Editing a nanobody against cyanobacterial eIF-1

The starting design is a nanobody modelled against translation initiation factor 1 (eIF-1/SUI1) from Cyanophyceae, where it sits across two helices and the neighbouring loops. All structures and binding effects described here are computed, and none has been measured at the bench.

Target: MTKNRVVYREFGVPEEDDSDNNVVDLPPQQQNPRIQVTRRGKGGKTVTEVTGFQTTPENLAKLTKQLKNQCGTGGTSKEQAIEIQGDCSQKILQILLGLGYKAKISGK

Starting nanobody: QLQLVESGGGLVQAGGSLRLSCTASGSVARMGWFRQGPGKEREFVAVIEVKVGMTYYVDSVKGRFTISRDNAKNTLYLQMNSLKSEDTAVYYCAAQESPYSKESYWGKGTRVTVSS

Predicted complex (target, then binder):
């Protein structure tokens, strides 16, 4: 049986991916991260949580470093999510939109 | 008009390595490599998002090819290791000025031939 030929006309993503493989490395234009400000940080402190990524740990770490630097605060990443100290939701939204993500703040 | 100039193609034995370079004349948001083998359609190989440095690869080159960029030189690289005859193609540098642009700029291509 002939394997499907990938036809790609835009950066970042093949047009067809019907493999049984998990696709864990999507470009931003195919990701819909959601931004939520919560008080679930250590000691009840405010954190901005960004969830719904579908990317590699390496790419997630690079993005986390960028968000920490631009927000001027601490943060970490784990399992397709990023946590940034403080309320940085609007700045994070603009950064993610500028990178091509279909990002939204939850509850807006 | 954004200009892309590729170099580094050549003839190499299977199992060998090559590094391709591509210099852009202006600002870009994404740069990448596509290739067209004999009798095949052009296919995506790899791309890097310039601002953050996130990288994406077609499955067939993961672990063998590494895309990278020197921002000071506005130059894109593709390090190709463990080359196979199936990697024989004309390799094209491509770029977009914005992550939302549908227009891409293309180099003239550089030929890579992998002999067995």
């Amino acid at each position: 049986m002939t394997k499907n030929r990938v036809v790609y006309r835009e950066f970042g993503v093949p047009e067809e991916d019907d493999s049984d493989n998990n696709v864990v490395d999507l470009p931003p234009q195919q990701q819909n991260p959601r931004i939520q400000v919560t008080r679930r940080g250590k000691g009840g402190k405010t954190v901005t949580e960004v969830t719904g990524f579908q990317t590699t740990p390496e790419n997630l770490a690079k993005l986390t470093k960028q968000l920490k630097n631009q927000c001027g605060t601490g943060g970490t990443s784990k399992e397709q999510a990023i946590e940034i100290q403080g309320d940085c939701s609007q700045k994070i939204l603009q950064i993610l939109l500028g990178l091509g993500y279909k990002a939204k703040i939850s509850g807006k | 008009q954004l200009q892309l100039v590729e170099s580094g193609g050549g003839l190499v034995q299977a199992g060998g390595s090559l590094r391709l370079s591509c210099t852009a004349s202006g600002s870009v948001a994404r740069m990448g490599w596509f290739r067209q083998g004999p009798g095949k359609e052009r296919e995506f190989v790899a791309v890097i998002e310039v601002k953050v440095g996130m990288t994406y690869y077609v499955d067939s080159v993961k672990g063998r090819f590494t895309i990278s960029r020197d921002n000071a030189k506005n130059t894109l690289y593709l390090q190709m290791n463990s080359l196979k005859s199936e990697d024989t193609a004309v390799y094209y540098c491509a770029a977009q000025e914005s992550p939302y642009s549908k227009e891409s700029y293309w180099g003239k291509g550089t030929r890579v031939t992998v002999s067995s």

Numbering runs sequentially along each chain, without an antibody scheme. Binder residues 51 to 55 meet the helical target residues Asn59, Lys62, Gln66 and Leu99, while binder Tyr56 lies along a target loop. Several binder side chains surround target Phe11, and binder Pro99 and Tyr100 hydrogen-bond to target Gln29 and Leu97, respectively. Each design edits the best nanobody so far, called the parent.

Design 1 combines Arg30Tyr and Ala94Pro. Both original residues touch target Phe11, and the arginine hydrogen-bonds to target Gln29. Predicted binding is essentially unchanged, so the parent stays. Proline keeps the Phe11 contact, while tyrosine trades it for target Pro28 and bonds to target Gln29 and the Leu99 backbone, perhaps an even exchange.

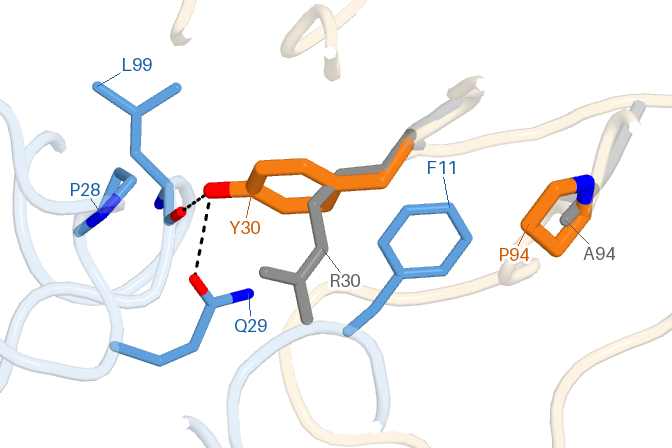
Arg30Tyr and Ala94Pro near target Phe11, Pro28, Gln29 and Leu99, with old side chains gray, new ones orange and target residues blue. Dashes in these pictures mark polar contacts in a single prediction; only those that persist from model to model count as bonds in the text.

Design 2 pairs Arg30Tyr with Lys102Phe, replacing the arginine on target Phe11 and a lysine that grazes target Glu10. The modelled interface deteriorates sharply, and no reliable pose emerges. Phenylalanine may be a poor neighbour for that acidic residue.

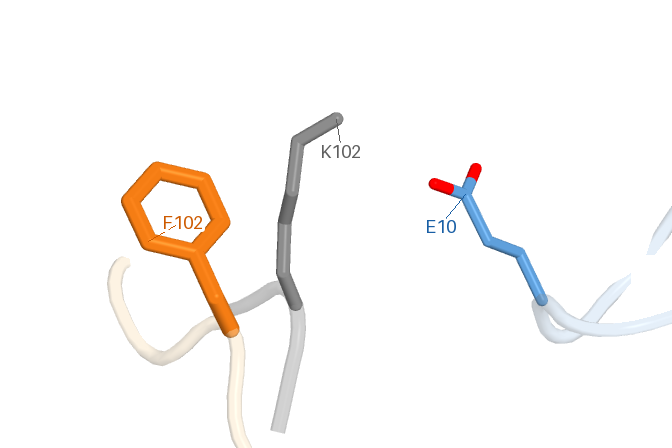
Lys102Phe beside target Glu10, overlaid on the parent's pose.

Design 3 makes Gln96Arg and Tyr100Trp. The glutamine rests against target Phe11; the tyrosine touches target Gly100 and hydrogen-bonds to the Leu97 backbone. Predicted binding is much weaker, with the nanobody's placement uncertain. Tryptophan's bulk and lack of a hydroxyl could both contribute.

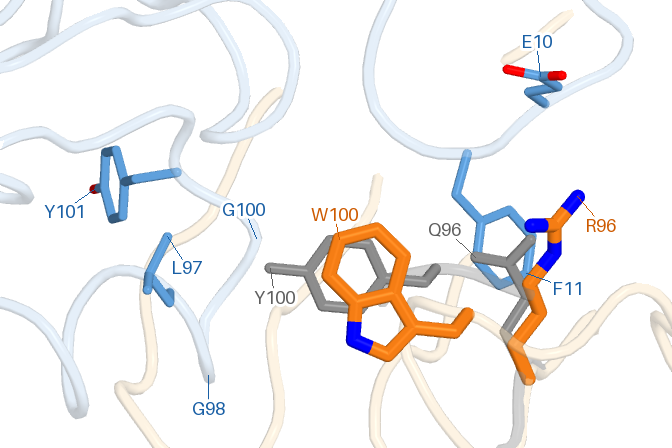
Gln96Arg and Tyr100Trp on the parent's pose, near target Phe11, Leu97 and Gly100.

In design 4, Arg30Glu changes the partner of target Phe11 and Gln29, and Glu49Val changes a residue brushing target Leu99. The pair is predicted to destabilize the complex greatly. With no dependable structure, contacts cannot explain which edit matters.

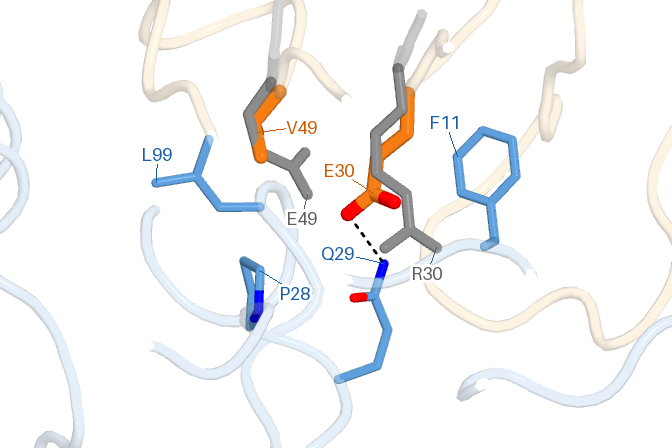
Arg30Glu and Glu49Val with target Phe11, Gln29 and Leu99.

Design 5 carries Tyr56Ala and Lys102Arg. The tyrosine covers target Asp25 through Pro28, while the lysine only skims target Glu10. Predicted binding weakens greatly, leaving no clear pose. Since arginine conserves the charge, losing the ring's broad surface is the likelier cause.

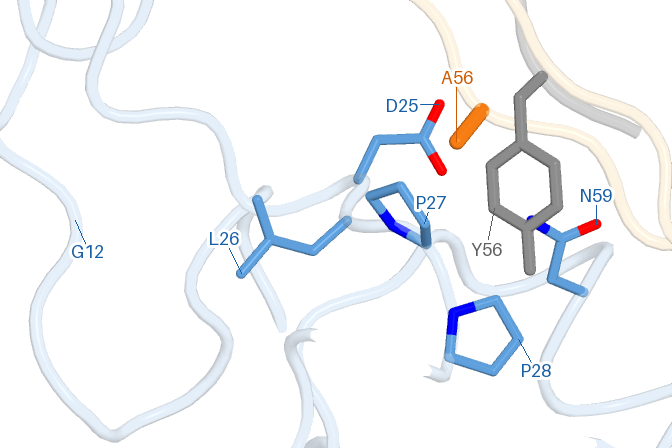
Tyr56Ala beside target Asp25, Leu26, Pro27 and Pro28.

Design 6 joins Arg30Tyr, at the contact with target Phe11 and Gln29, to Lys51Pro, where lysine leans on target Leu99. The modelled interface deteriorates badly and has no settled arrangement. Proline may distort the binder loop facing the helices.

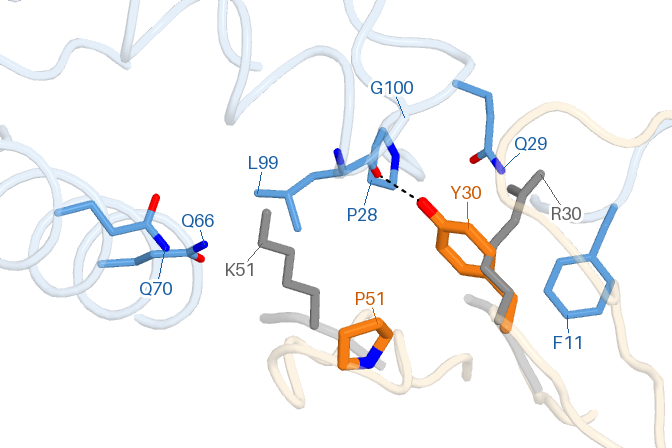
Arg30Tyr and Lys51Pro with target Phe11, Gln29, Gln66 and Leu99.

Design 7 combines Arg30Tyr with Tyr56Phe, changing the arginine on target Phe11 and the ring along target Asp25 through Pro28. Predicted binding is much stronger, and this becomes the parent. Binder Tyr30 touches target Phe11 and hydrogen-bonds to the Leu99 backbone. Binder Phe56 loses target Leu26 but gains Tyr8. A less polar ring plausibly suits this patch of prolines and tyrosine, though neither edit is tested alone.

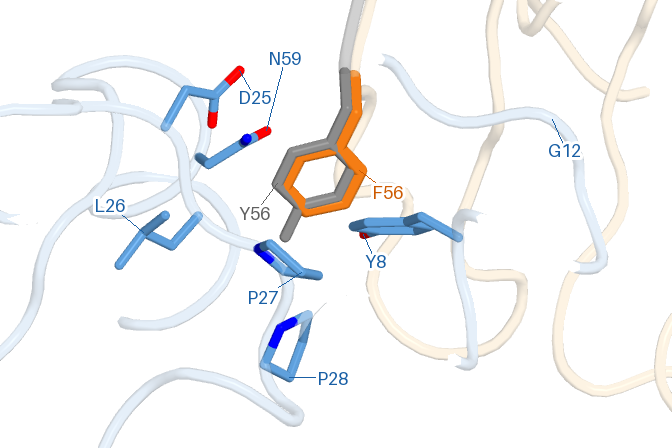
Tyr56Phe with target Tyr8 and Asp25 through Pro28.

Design 8 introduces Lys51Ile and Glu97Lys. The old lysine contacts target Leu99, and the glutamate has no lasting partner. The complex is predicted to be about as stable, and neither edit is kept. Isoleucine only grazes target Gln66 and Leu99, and the new lysine stays uninvolved. A contact gained between binder Asp59 and target Arg5 may offset the looser fit.

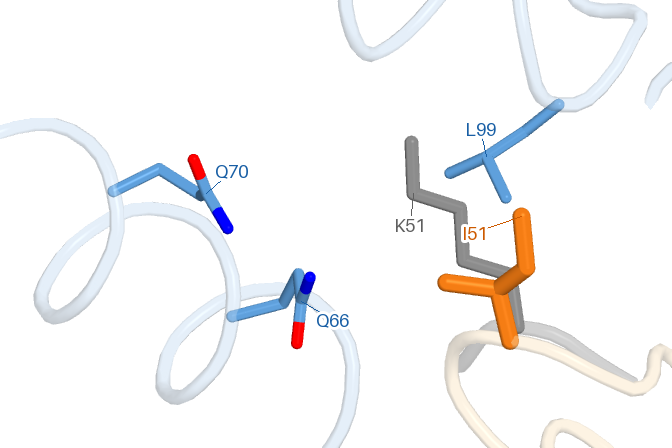
Lys51Ile near target Gln66, Gln70 and Leu99.

Design 9 makes Tyr30Arg and Ser104Ala. The tyrosine engages target Phe11 and Leu99, while the serine brushes target Glu10 and Phe11. Predicted binding is weaker, so the parent stands. The nanobody shifts, both new residues touch Phe11, and arginine bonds to target Gln29. Losing the Leu99 backbone bond may matter in this setting, but the shift blurs the explanation.

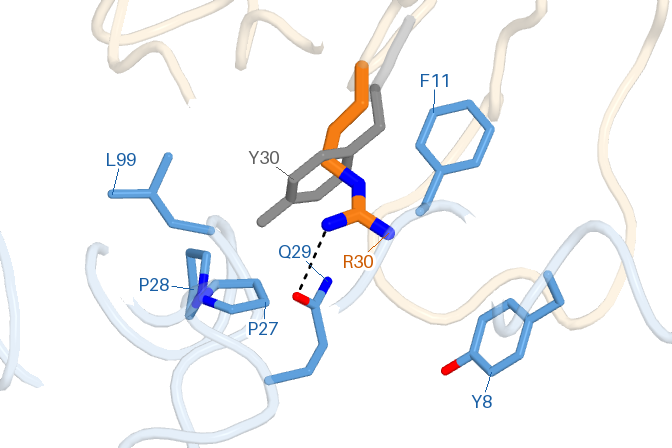
Tyr30Arg with target Phe11, Gln29 and Leu99.

Design 10 makes Tyr30Glu and Gln96Lys. Both outgoing residues touch target Phe11, and the tyrosine also bonds to target Leu99. The modelled interface improves, and both edits pass into the new parent. Glutamate hydrogen-bonds to target Gln29, which lysine just reaches, and neither retains Phe11. A carboxylate is a good acceptor for glutamine's amide, and lysine may balance its charge. That could help explain the contrast with design 4, although the background differs too.

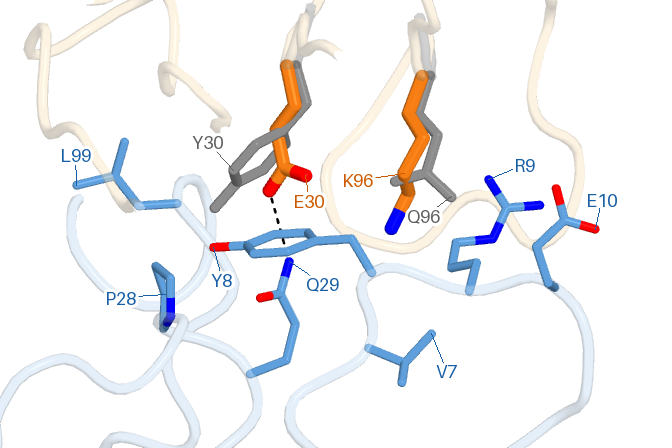
Tyr30Glu and Gln96Lys near target Tyr8, Arg9, Gln29 and Leu99.

Design 11 tries Met54Phe and Tyr100Trp. The methionine lies against target Asn59 and Tyr101, and the tyrosine against target Leu97 and Gly100. These edits are predicted to destabilize the complex severely, and no trustworthy pose results. Both designs containing this tryptophan fare poorly, suggesting it fits badly.

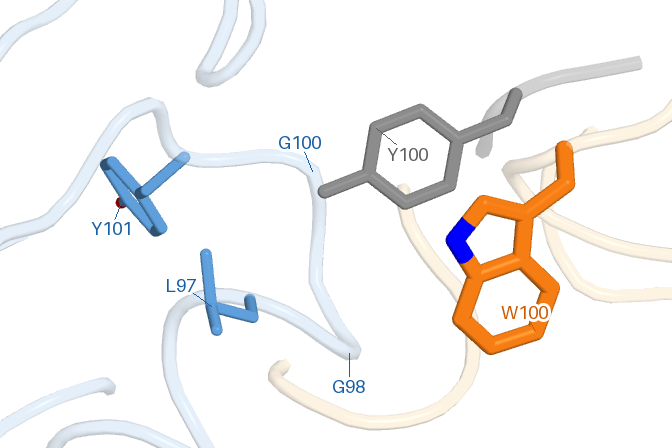
Tyr100Trp overlaid on the parent's pose, with target Leu97, Gly100 and Tyr101.

Design 12 pairs Tyr100Phe, at the hydrogen bond to target Leu97, with Ser104Ile, where serine now lacks a steady contact. Predicted binding is far weaker and the placement unresolved. Phenylalanine removes only the hydroxyl, which points to that bond, though isoleucine could also interfere.

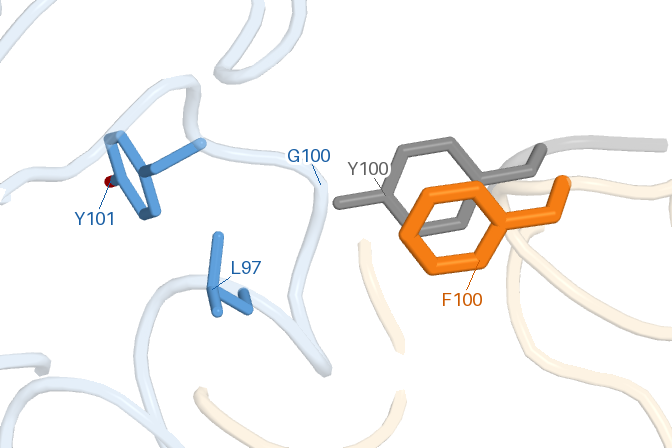
Tyr100Phe on the parent's pose, beside target Leu97, Gly100 and Tyr101.

Design 13 brings Gly53Asn and Glu103Arg. The glycine's backbone bonds to target Lys62; the glutamate makes no persistent contact. There is a large deterioration in the modelled interface, with no convincing pose. Glycine may permit a loop shape that asparagine disturbs, but the charge reversal is another candidate.

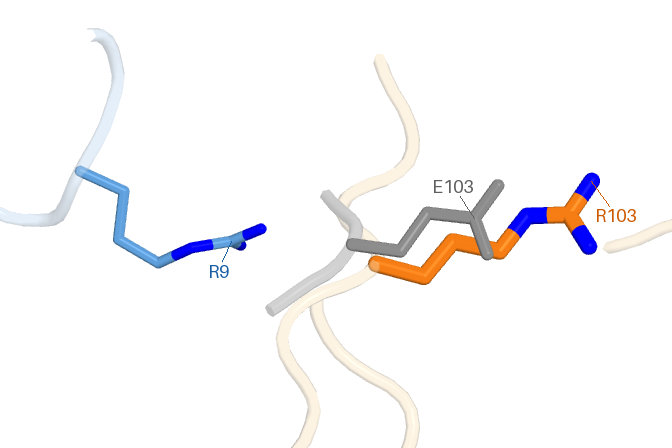
Glu103Arg near target Arg9, laid onto the parent's pose.

Design 14 uses Met54Ser and Tyr100His, replacing the methionine on target Asn59 and Tyr101 and the tyrosine bonded to target Leu97. Predicted binding is much weaker, and the new contacts cannot be read reliably. Serine offers little nonpolar surface, and histidine may be too short to preserve the bond.

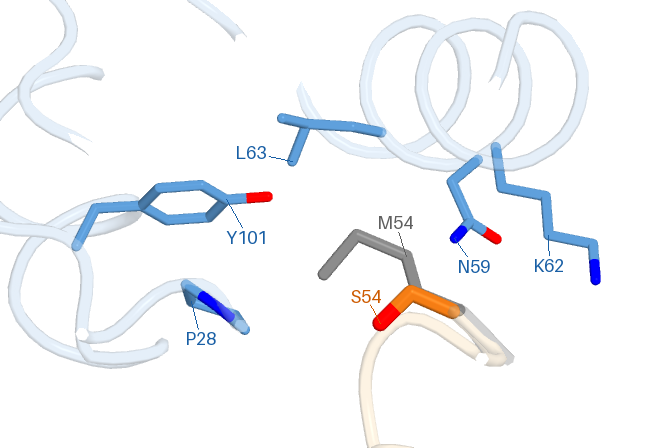
Met54Ser among target Asn59, Lys62, Leu63 and Tyr101.

Design 15 makes Lys51Val and Pro99Leu. Both old residues touch target Leu99; the proline also meets target Gly100 and bonds through its backbone to Gln29. The modelled interface deteriorates markedly. Valine merely grazes target Gln66, and the new leucine keeps only target Leu99. The nanobody moves, gaining a bond from its Tyr100 to the target Gly98 backbone, but its Glu30, Glu49 and Phe56 lose target Gln29, Leu99 and Tyr8, respectively. Proline's rigidity may help align these contacts.

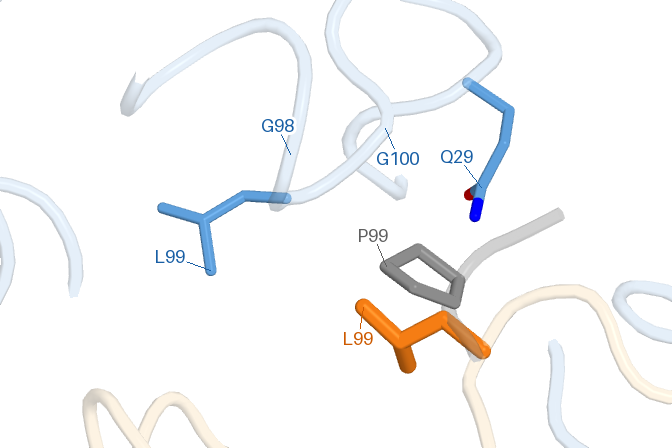
Pro99Leu with target Gln29, Gly98, Leu99 and Gly100.

Design 16 combines Thr55Asn and Glu103Tyr. The threonine's backbone bonds to target Asn59, while the glutamate has no regular partner. Predicted binding is far weaker, without a well-defined pose. Asparagine could make the same backbone bond, so the contacts alone do not explain this.

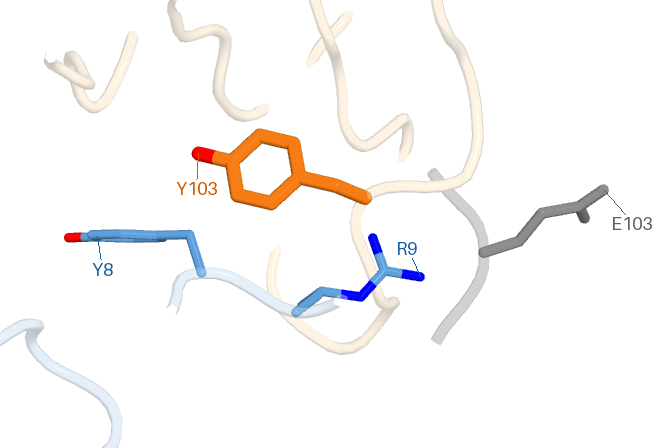
Glu103Tyr on the parent's pose, near target Tyr8 and Arg9.

The best overall is design 10, which differs from the start by Arg30Glu, Tyr56Phe and Gln96Lys. Its predicted binding is much stronger than the starting design's, and its interface is modelled with moderate confidence.

Final nanobody: QLQLVESGGGLVQAGGSLRLSCTASGSVAEMGWFRQGPGKEREFVAVIEVKVGMTFYVDSVKGRFTISRDNAKNTLYLQMNSLKSEDTAVYYCAAKESPYSKESYWGKGTRVTVSS

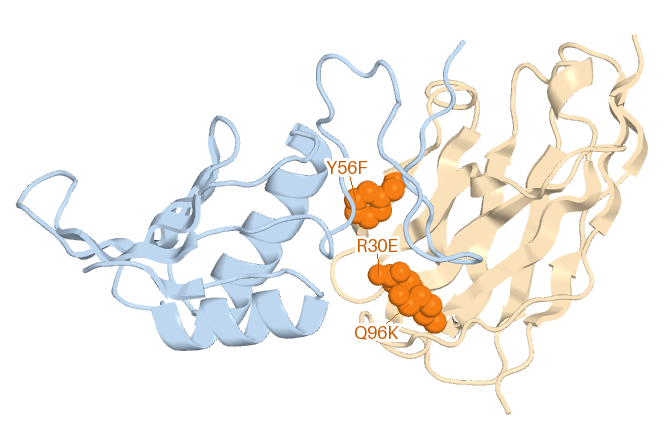
The final complex, with the target pale blue, the binder pale orange and the changed side chains as orange spheres.

Along the target's loops, the predictions favor an aromatic ring at binder position 56, with phenylalanine joining binder Phe34, Phe44 and Val47 around target Tyr8. Binder Arg42 adds a salt bridge to target Glu10. Position 30 favors a hydrogen-bonding side chain whose identity depends on context, with glutamate facing target Gln29 doing best alongside binder Lys96.

At the helices, the favored design keeps nonpolar Val52 and Met54, the backbone bonds of Gly53 and Thr55, and Glu49 and Lys51 against target Leu99. It also keeps a rigid Pro99 and a Tyr100 able to bond to the target Leu97 backbone. Because the edits come in pairs, individual blame is tentative, but the predictions argue against replacing binder Pro99 or Tyr100, removing the ring at 56, putting proline at 51, or altering residues 53 to 55.